Minibinder design against UPF0102 protein AUK05_03195

The target is UPF0102 protein AUK05_03195 from Candidatus Shapirobacteria.

Target sequence: MRIKEENFNKGRYGEKMALEYLLKKGYELIDQNYSIKIPFKGEIDLIMRDKDRLVFVEVKYKYNDRLGVPEEMIDKRKISKIKRVAEIYIVLNKPTEEKFRIDAVCILGDQIKHYQNLY

Starting binder: MLFQDFSRKERKAVLKILFQAVEYYKEEYGIDLSDDQIDKVNDAAYEIVYKGLDSEEEKKIIEKIINQ

Folding the sequences together gives this model.
């Protein structure tokens, strides 16, 4: 893999890293890049299953720490919006899982930190 | 009280209140609700469904949120 192509697709690179990390932890993939326009515009990067629980995942990726760390990009307004999108997903898709949580996967270069239950 | 503690029917009722509020203010007044207003309407929708408030009470609560 040439370095130049990696810079072109950094967003999808971070999501791929987060997905592979969660799969290795035993999570199952349900959906990627889920989005809605109604009643408002919103997106969820990954929807996973951890045993009997749905896990809605926000992925934050930074190539290095020159512009701060990925955790600094996690804020209450973003988490609240993800919660609203997740609730809509559940009503529309009627999943069998009875509980859900919201996680973040923060990646700095090749270092991954997984934050659970952000809401 | 958590979304997860509501029945499927109650969850649909919460979402219906939110959809109707967003649609009503867009169509009647040309207003796109802010993220803050959506959060407050969503929180109020849980209370409305949980307490079984009627349509008149619902309208007053939502109008108060939007006009703040």
């Amino acid at each position: 893999m040439r370095i130049k192509e990696e810079n072109f697709n950094k967003g999808r690179y971070g999501e791929k890293m987060a997905l592979e990390y969660l799969l290795k932890k035993g999570y199952e993939l349900i959906d990627q890049n889920y989005s809605i326009k109604i009643p408002f515009k919103g997106e969820i990067d990954l929807i996973m299953r951890d045993k009997d629980r749905l896990v809605f995942v926000e992925v934050k990726y930074k190539y290095n720490d020159r512009l701060g760390v990925p955790e600094e990009m996690i804020d209450k307004r973003k988490i609240s919006k993800i919660k609203r999108v997740a609730e809509i997903y559940i009503v529309l898709n009627k999943p069998t899982e009875e509980k859900f949580r919201i996680d973040a996967v923060c990646i700095l270069g090749d270092q991954i930190k997984h934050y659970q239950n952000l809401y | 009280m958590l979304f997860q503690d509501f029945s499927r029917k109650e969850r649909k009722a919460v979402l219906k209140i939110l959809f109707q509020a967003v649609e009503y203010y867009k169509e009647e007044y040309g207003i796109d609700l802010s993220d803050d207003q959506i959060d407050k309407v969503n929180d109020a929708a849980y209370e409305i469904v949980y307490k079984g408030l009627d349509s008149e009470e619902e309208k007053k609560i939502i109008e108060k949120i939007i006009n703040q």

All structures and binding effects here are computed estimates, and none has been tested by experiment.

Variant 1. L15F puts an aromatic ring on the binder's first helix. The starting design has no reliable modeled pose, so L15 has no assignable contacts. With L15F in place, the binder appears to match the start in predicted binding. Its placement remains uncertain, and L15 stays.

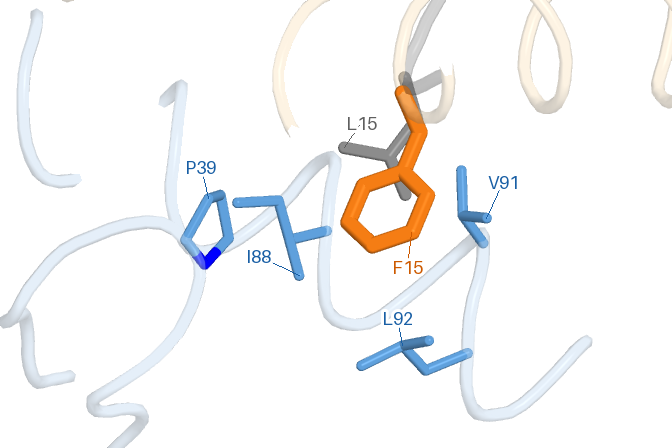
L15F near target P39, I88, V91 and L92, with the old side chain in gray, the new one in orange and target residues in blue. Only one of the repeated predictions is pictured each time, with dashes for its possible hydrogen bonds; the text counts only contacts that most of the models share.

Variant 2. L15Y tries tyrosine at the same position. With L15Y, the binder likely ranks above the start in predicted binding, and it becomes the best design so far. Y15 rests against target I88, V91 and L92, a hydrophobic patch on a helix. Since phenylalanine does not help, the hydroxyl may matter, though no hydrogen bond appears to explain why.

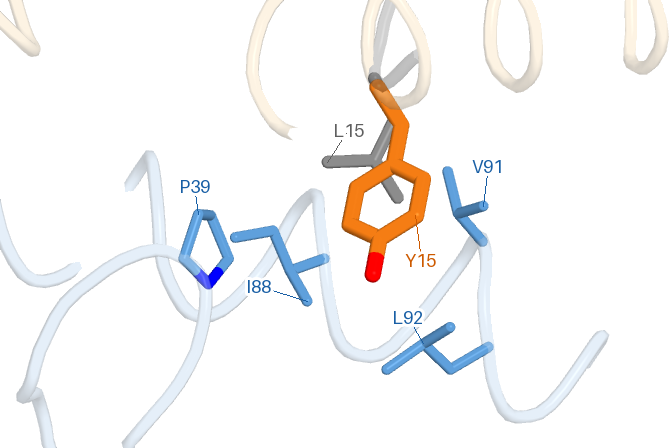
L15Y with target P39, I88, V91 and L92.

Variant 3. K9E reverses a charge on the first helix, where K9 has no consistent target contact, and I38L changes a second-helix residue touching target F40. Together they greatly tighten predicted binding, and both are kept. E9 makes no lasting contact either, while L38 reaches target F40 and R84. Binder D35 gains a salt bridge to target R84, and binder N42 and Y46 hydrogen-bond to target E87 and K83, respectively. The first helix gives up some contacts with target I38, P39 and L92. A better-seated second helix is a plausible cause, but neither replacement is tried alone.

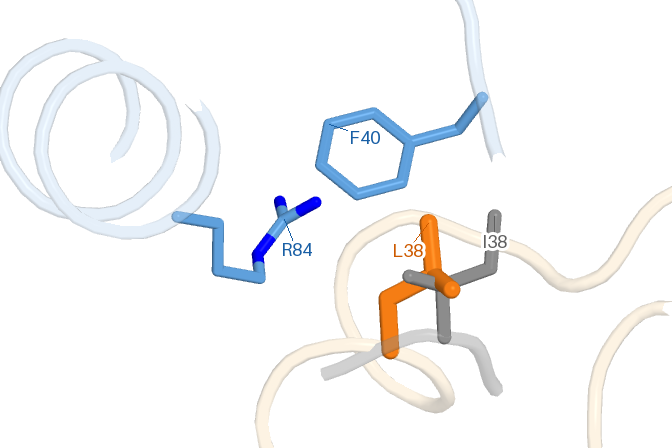
I38L with target F40 and R84.

Variant 4. N42H replaces a second-helix asparagine that lies against target R84 and hydrogen-bonds to target E87. It is predicted to be binding-neutral and is not kept. H42 preserves both interactions and also touches target K83, while binder Y46 loses its hydrogen bond to that lysine. Histidine can donate a hydrogen bond as asparagine does, which may make the two interchangeable here.

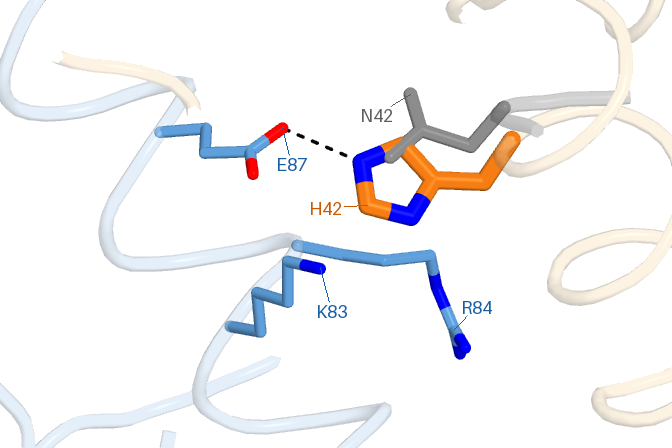
N42H with target K83, R84 and E87.

Variant 5. L38W enlarges the leucine that contacts target F40 and R84. The replacement severely compromises predicted affinity, and L38 stays. The binder no longer has a reliable pose, so contacts offer no explanation, though the indole may simply be too large for the site.

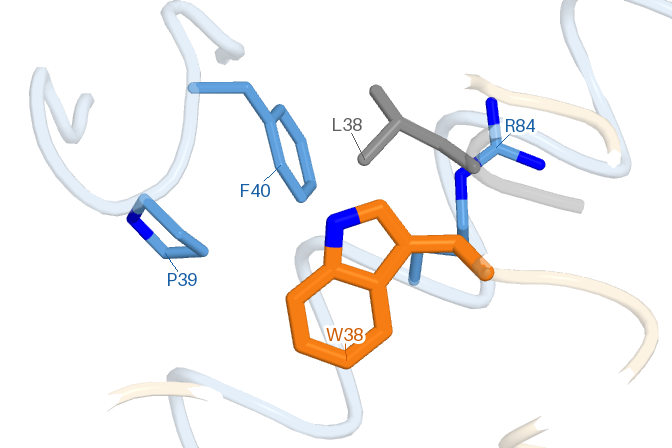
L38W with target P39, F40 and R84.

Variant 6. E23L changes a first-helix glutamate with no consistent target contact, and N42H again replaces the asparagine beside target R84 and E87. With both in place, the modeled binder falls far short of the best design so far, and neither is kept. L23 does not engage the target, H42 touches target E87 without the hydrogen bond, and binder Y46 loses contacts with target K83 and E87. Because N42H alone is neutral, suspicion falls on E23L or the combination. The contacts do not show how position 23 would act.

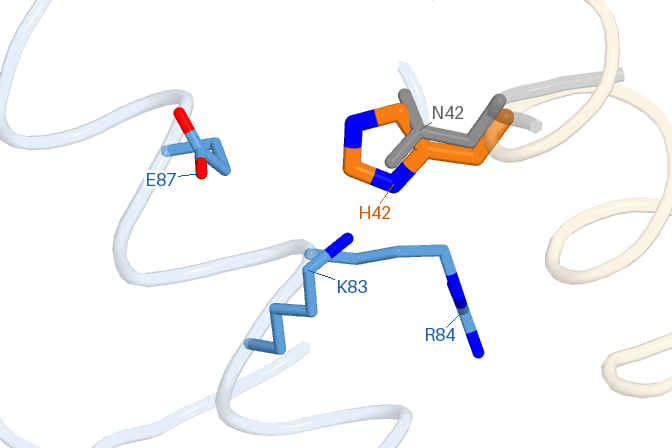
N42H with target K83, R84 and E87.

Variant 7. R8E reverses the charge of a first-helix arginine that only grazes target K94, and comes with N42H at the E87 hydrogen-bonding position. The binder likely ranks alongside the best design so far in predicted binding, so neither is kept. E8 forms a salt bridge with target K94, and H42 behaves as in variant 4. An exposed ion pair may gain little over the same charges in water.

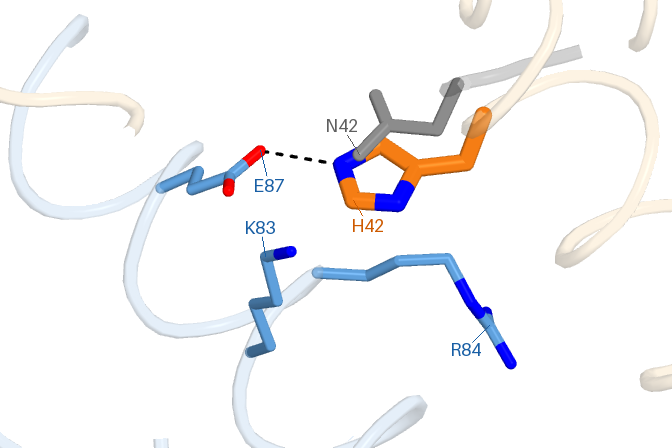
N42H with target K83, R84 and E87.

Variant 8. F3L changes a residue in the binder's N-terminal loop whose ring lies against target E87, I90 and F100. Introduced into the best design so far, it loosens predicted binding and is dropped. L3 keeps target E87 and F100 but trades I90 for K83, and binder Y46 loses its hydrogen bond to K83. Leucine probably covers this largely hydrophobic surface less well than a phenyl ring.

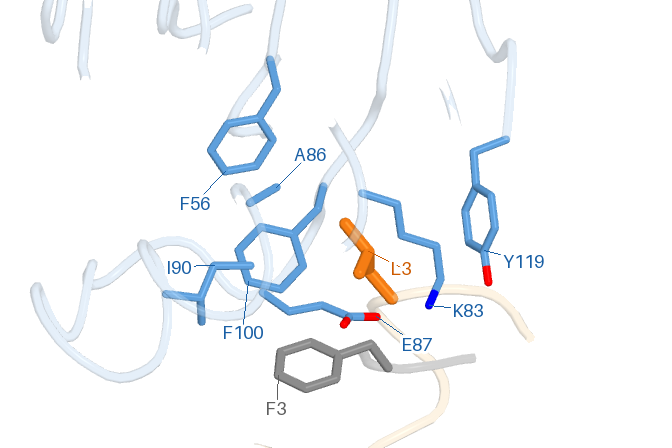
F3L with target F56, K83, A86, E87, I90, F100 and Y119.

Variant 9. R11K shortens a basic first-helix residue that brushes target I90, V91 and E98. It is computed to be binding-neutral, and R11 stays. K11 still skims target I90 and V91, while binder F3 loses contact with target F100. Lysine retains the charge and a long aliphatic stem, which may suffice for so light a contact.

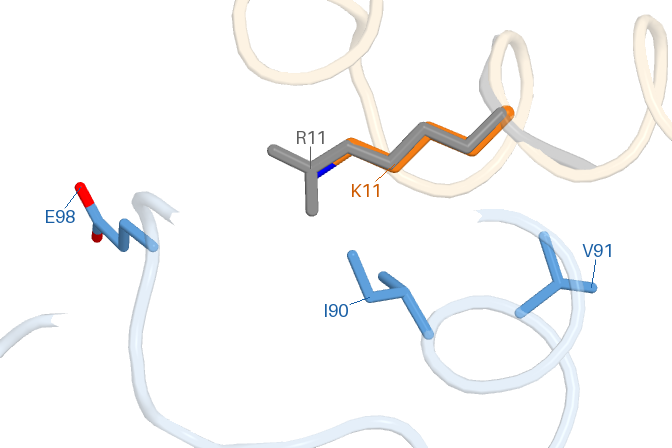
R11K with target I90, V91 and E98.

Variant 10. Y15V shrinks the tyrosine now touching target P39, I88 and V91, and N42H replaces the asparagine bonded to target E87. The pair boosts predicted affinity, and both are carried forward. V15 sits against target E87, I88 and V91. H42 contacts target K83 and R84 and keeps the E87 hydrogen bond, while binder R11 reaches target F100. Since N42H alone is neutral, valine probably drives the gain, perhaps by letting the helices fit more closely, although it may need H42 to do so.

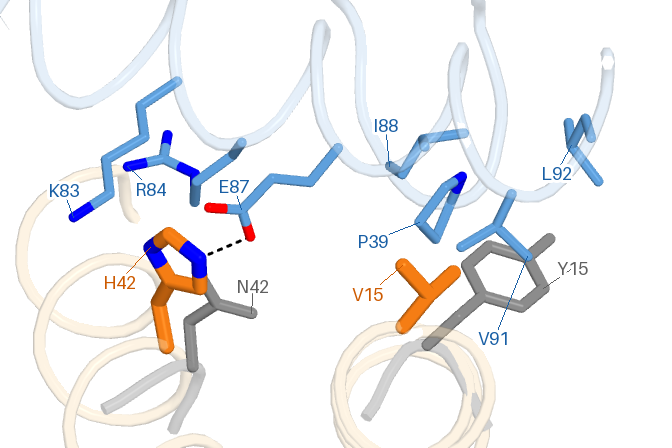
Y15V and N42H with target P39, K83, R84, E87, I88, V91 and L92.

Variant 11. V15H puts a polar ring in place of the valine touching target E87, I88 and V91. With V15H, the modeled binder appears to underperform the best design so far by a wide margin, so V15 stays. H15 retains only target I88 and V91, binder H42 loses its hydrogen bond to target E87, and binder Q4 no longer rests against target F100. Imidazole probably suits this hydrophobic patch poorly and disturbs the surrounding fit.

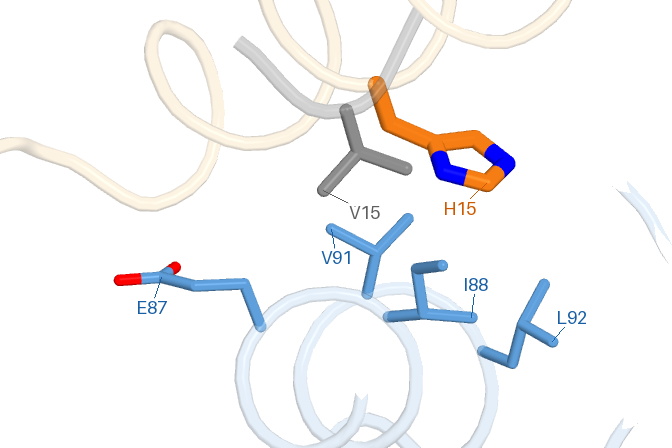
V15H with target E87, I88, V91 and L92.

Variant 12. V15L lengthens the same valine, and L38E puts a charge where leucine meets target F40 and R84. The binder likely ranks far below the best design so far in predicted binding, and both are dropped. L15 gains target P39 and L92 but loses E87. E38 forms salt bridges with target K81 and R84, yet binder D35 loses its own to R84, and binder K12 comes close to the like-charged target K94. The new ion pairs may merely displace an existing one, but the two replacements' effects cannot be separated.

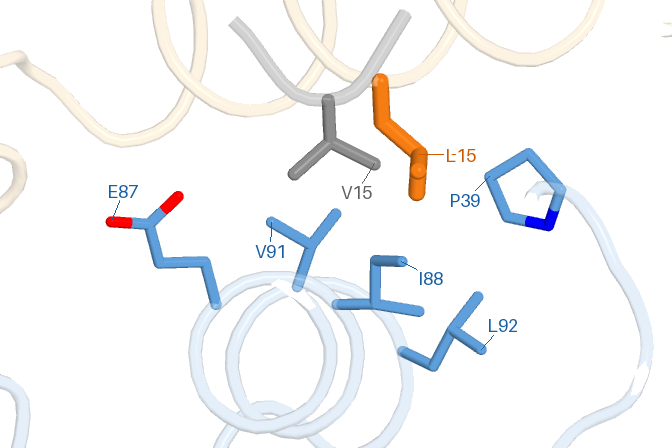
V15L with target P39, E87, I88, V91 and L92.

Variant 13. H42W enlarges the histidine that contacts target K83 and R84 and hydrogen-bonds to target E87. It sharply loosens predicted binding and is not kept. W42 retains the hydrogen bond and reaches target F40 and I88, but leaves K83. Binder V15 and Y46 stop nestling against target E87, and binder R11 loses target F100. The indole seems to make its extra contacts by displacing its neighbors.

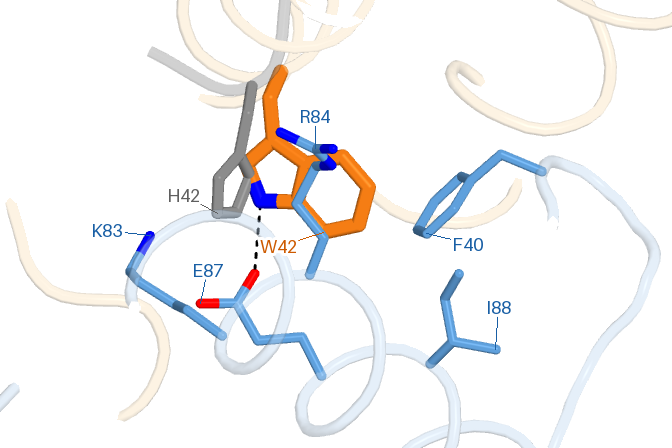
H42W with target F40, K83, R84, E87 and I88.

Variant 14. F3W enlarges the ring that touches target E87, I90 and F100, at a position whose backbone hydrogen-bonds to target Y119. R11V shortens the arginine lying against target F100. The pair is a predicted loss for binding and is dropped. W3 spreads toward target F56, K83, A86, R101 and I102 and hydrogen-bonds to E87, but loses I90 and the Y119 bond. V11 touches target E87 instead of F100, and binder Q4 loses its hydrogen bond to the F100 backbone. Weaker anchoring of the loop may be the cost, and either replacement could be responsible.

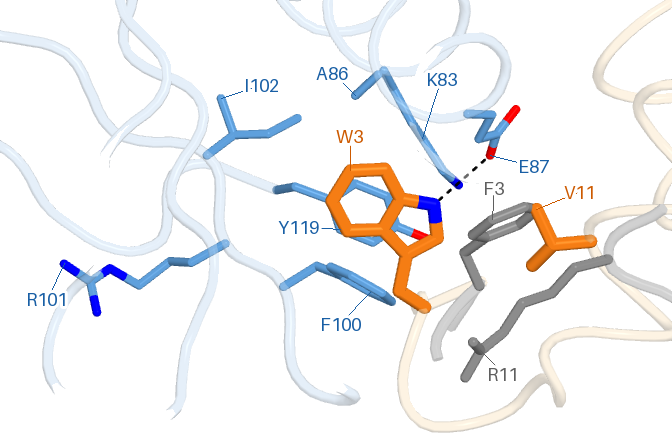
F3W and R11V with target K83, A86, E87, F100, R101, I102 and Y119.

Variant 15. F19Y adds a hydroxyl to a first-helix ring touching target P39, and L38Y makes the residue beside target F40 and R84 aromatic. Together they severely compromise predicted affinity, and neither is kept. Y19 adds target I38, and Y38 keeps the leucine's partners. However, binder F3, V15 and H42 lose target F100, E87 and K83, respectively. Crowding at binder position 38 would agree with L38W, but F19Y may contribute too.

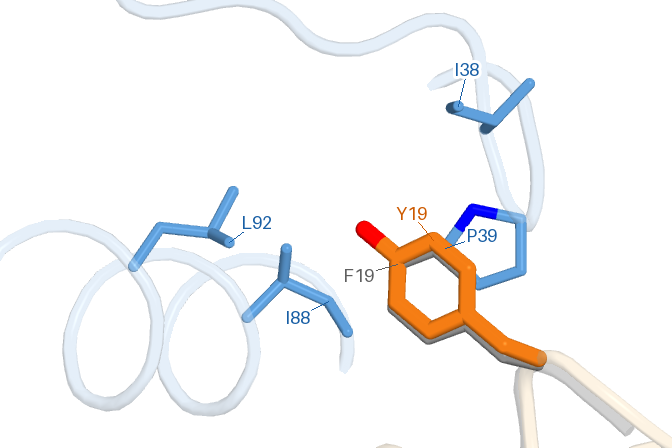
F19Y with target I38, P39, I88 and L92.

Variant 16. R11M removes the charge from the residue touching target F100, and Y46W replaces a second-helix tyrosine that hydrogen-bonds to target E87 and Y119. With both in place, the modeled binder appears to underperform the best design so far, which stays unchanged. M11 lies against target E87, I90 and V91 rather than F100. W46 keeps the bond to target E87 but not to Y119. Losing the hydroxyl that can link both residues is a plausible cost, though neither replacement is isolated.

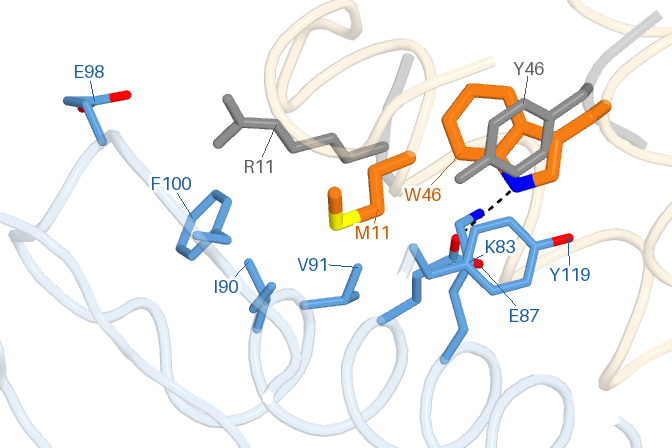
R11M and Y46W with target K83, E87, I90, V91, E98, F100 and Y119.

Variant 17. R8K exchanges one basic residue for another, at a position that now has no consistent target contact. The binder likely ranks alongside the best design so far in predicted binding, and R8 stays. K8 does not engage the target either, as fits a position at the margin of the interface.

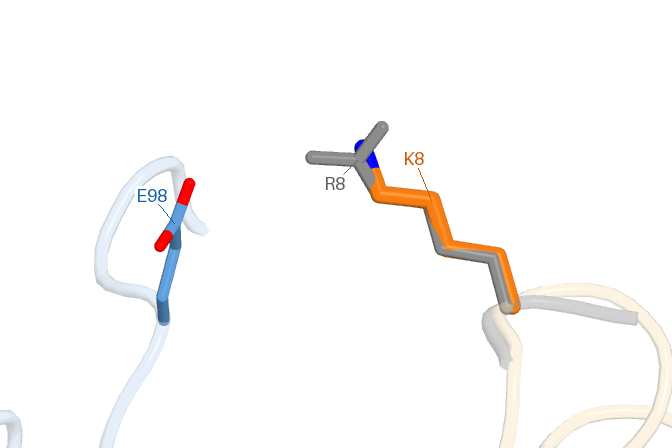
R8K with target E98.

The best design overall is variant 10, which differs from the start by K9E, L15V, I38L and N42H. It has a confidently modeled interface and far better predicted binding than the start.

Final binder: MLFQDFSREERKAVVKILFQAVEYYKEEYGIDLSDDQLDKVHDAAYEIVYKGLDSEEEKKIIEKIINQ

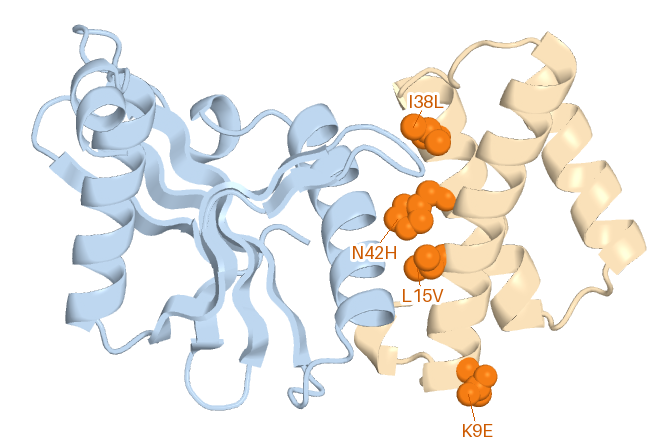
The final complex, with the target in pale blue, the binder in pale orange and side chains that differ from the start as orange spheres.

The predictions favor a binder that covers the target helix from K81 to V91, the P39–F40 loop and the F100 strand. Compact hydrophobic side chains do best at the center: valine at binder position 15 against target I88 and V91, and leucine at binder position 38 against target F40 and R84. Binder F19 and V22 cover target P39. At the other edge, phenylalanine is preferred at binder position 3 against target I90 and F100, beside binder R11 and a hydrogen bond from binder Q4 to the F100 backbone.

The modeled polar contacts pair acids at binder positions 35 and 39 with target R84, with D35 also reaching target K81, although neither acid is varied. Target E87 takes hydrogen bonds from a modestly sized donor at binder position 42, histidine or asparagine, and from binder Y46, which also bonds to target Y119.

The predictions argue against tryptophan at binder positions 38 and 42, histidine at 15 and leucine at 3. Paired replacements also suggest caution with tyrosine or glutamate at 38, tryptophan at 3 or 46, and leucine at 23. Extra contacts and salt bridges do not reliably improve predicted binding, especially when they displace existing ones.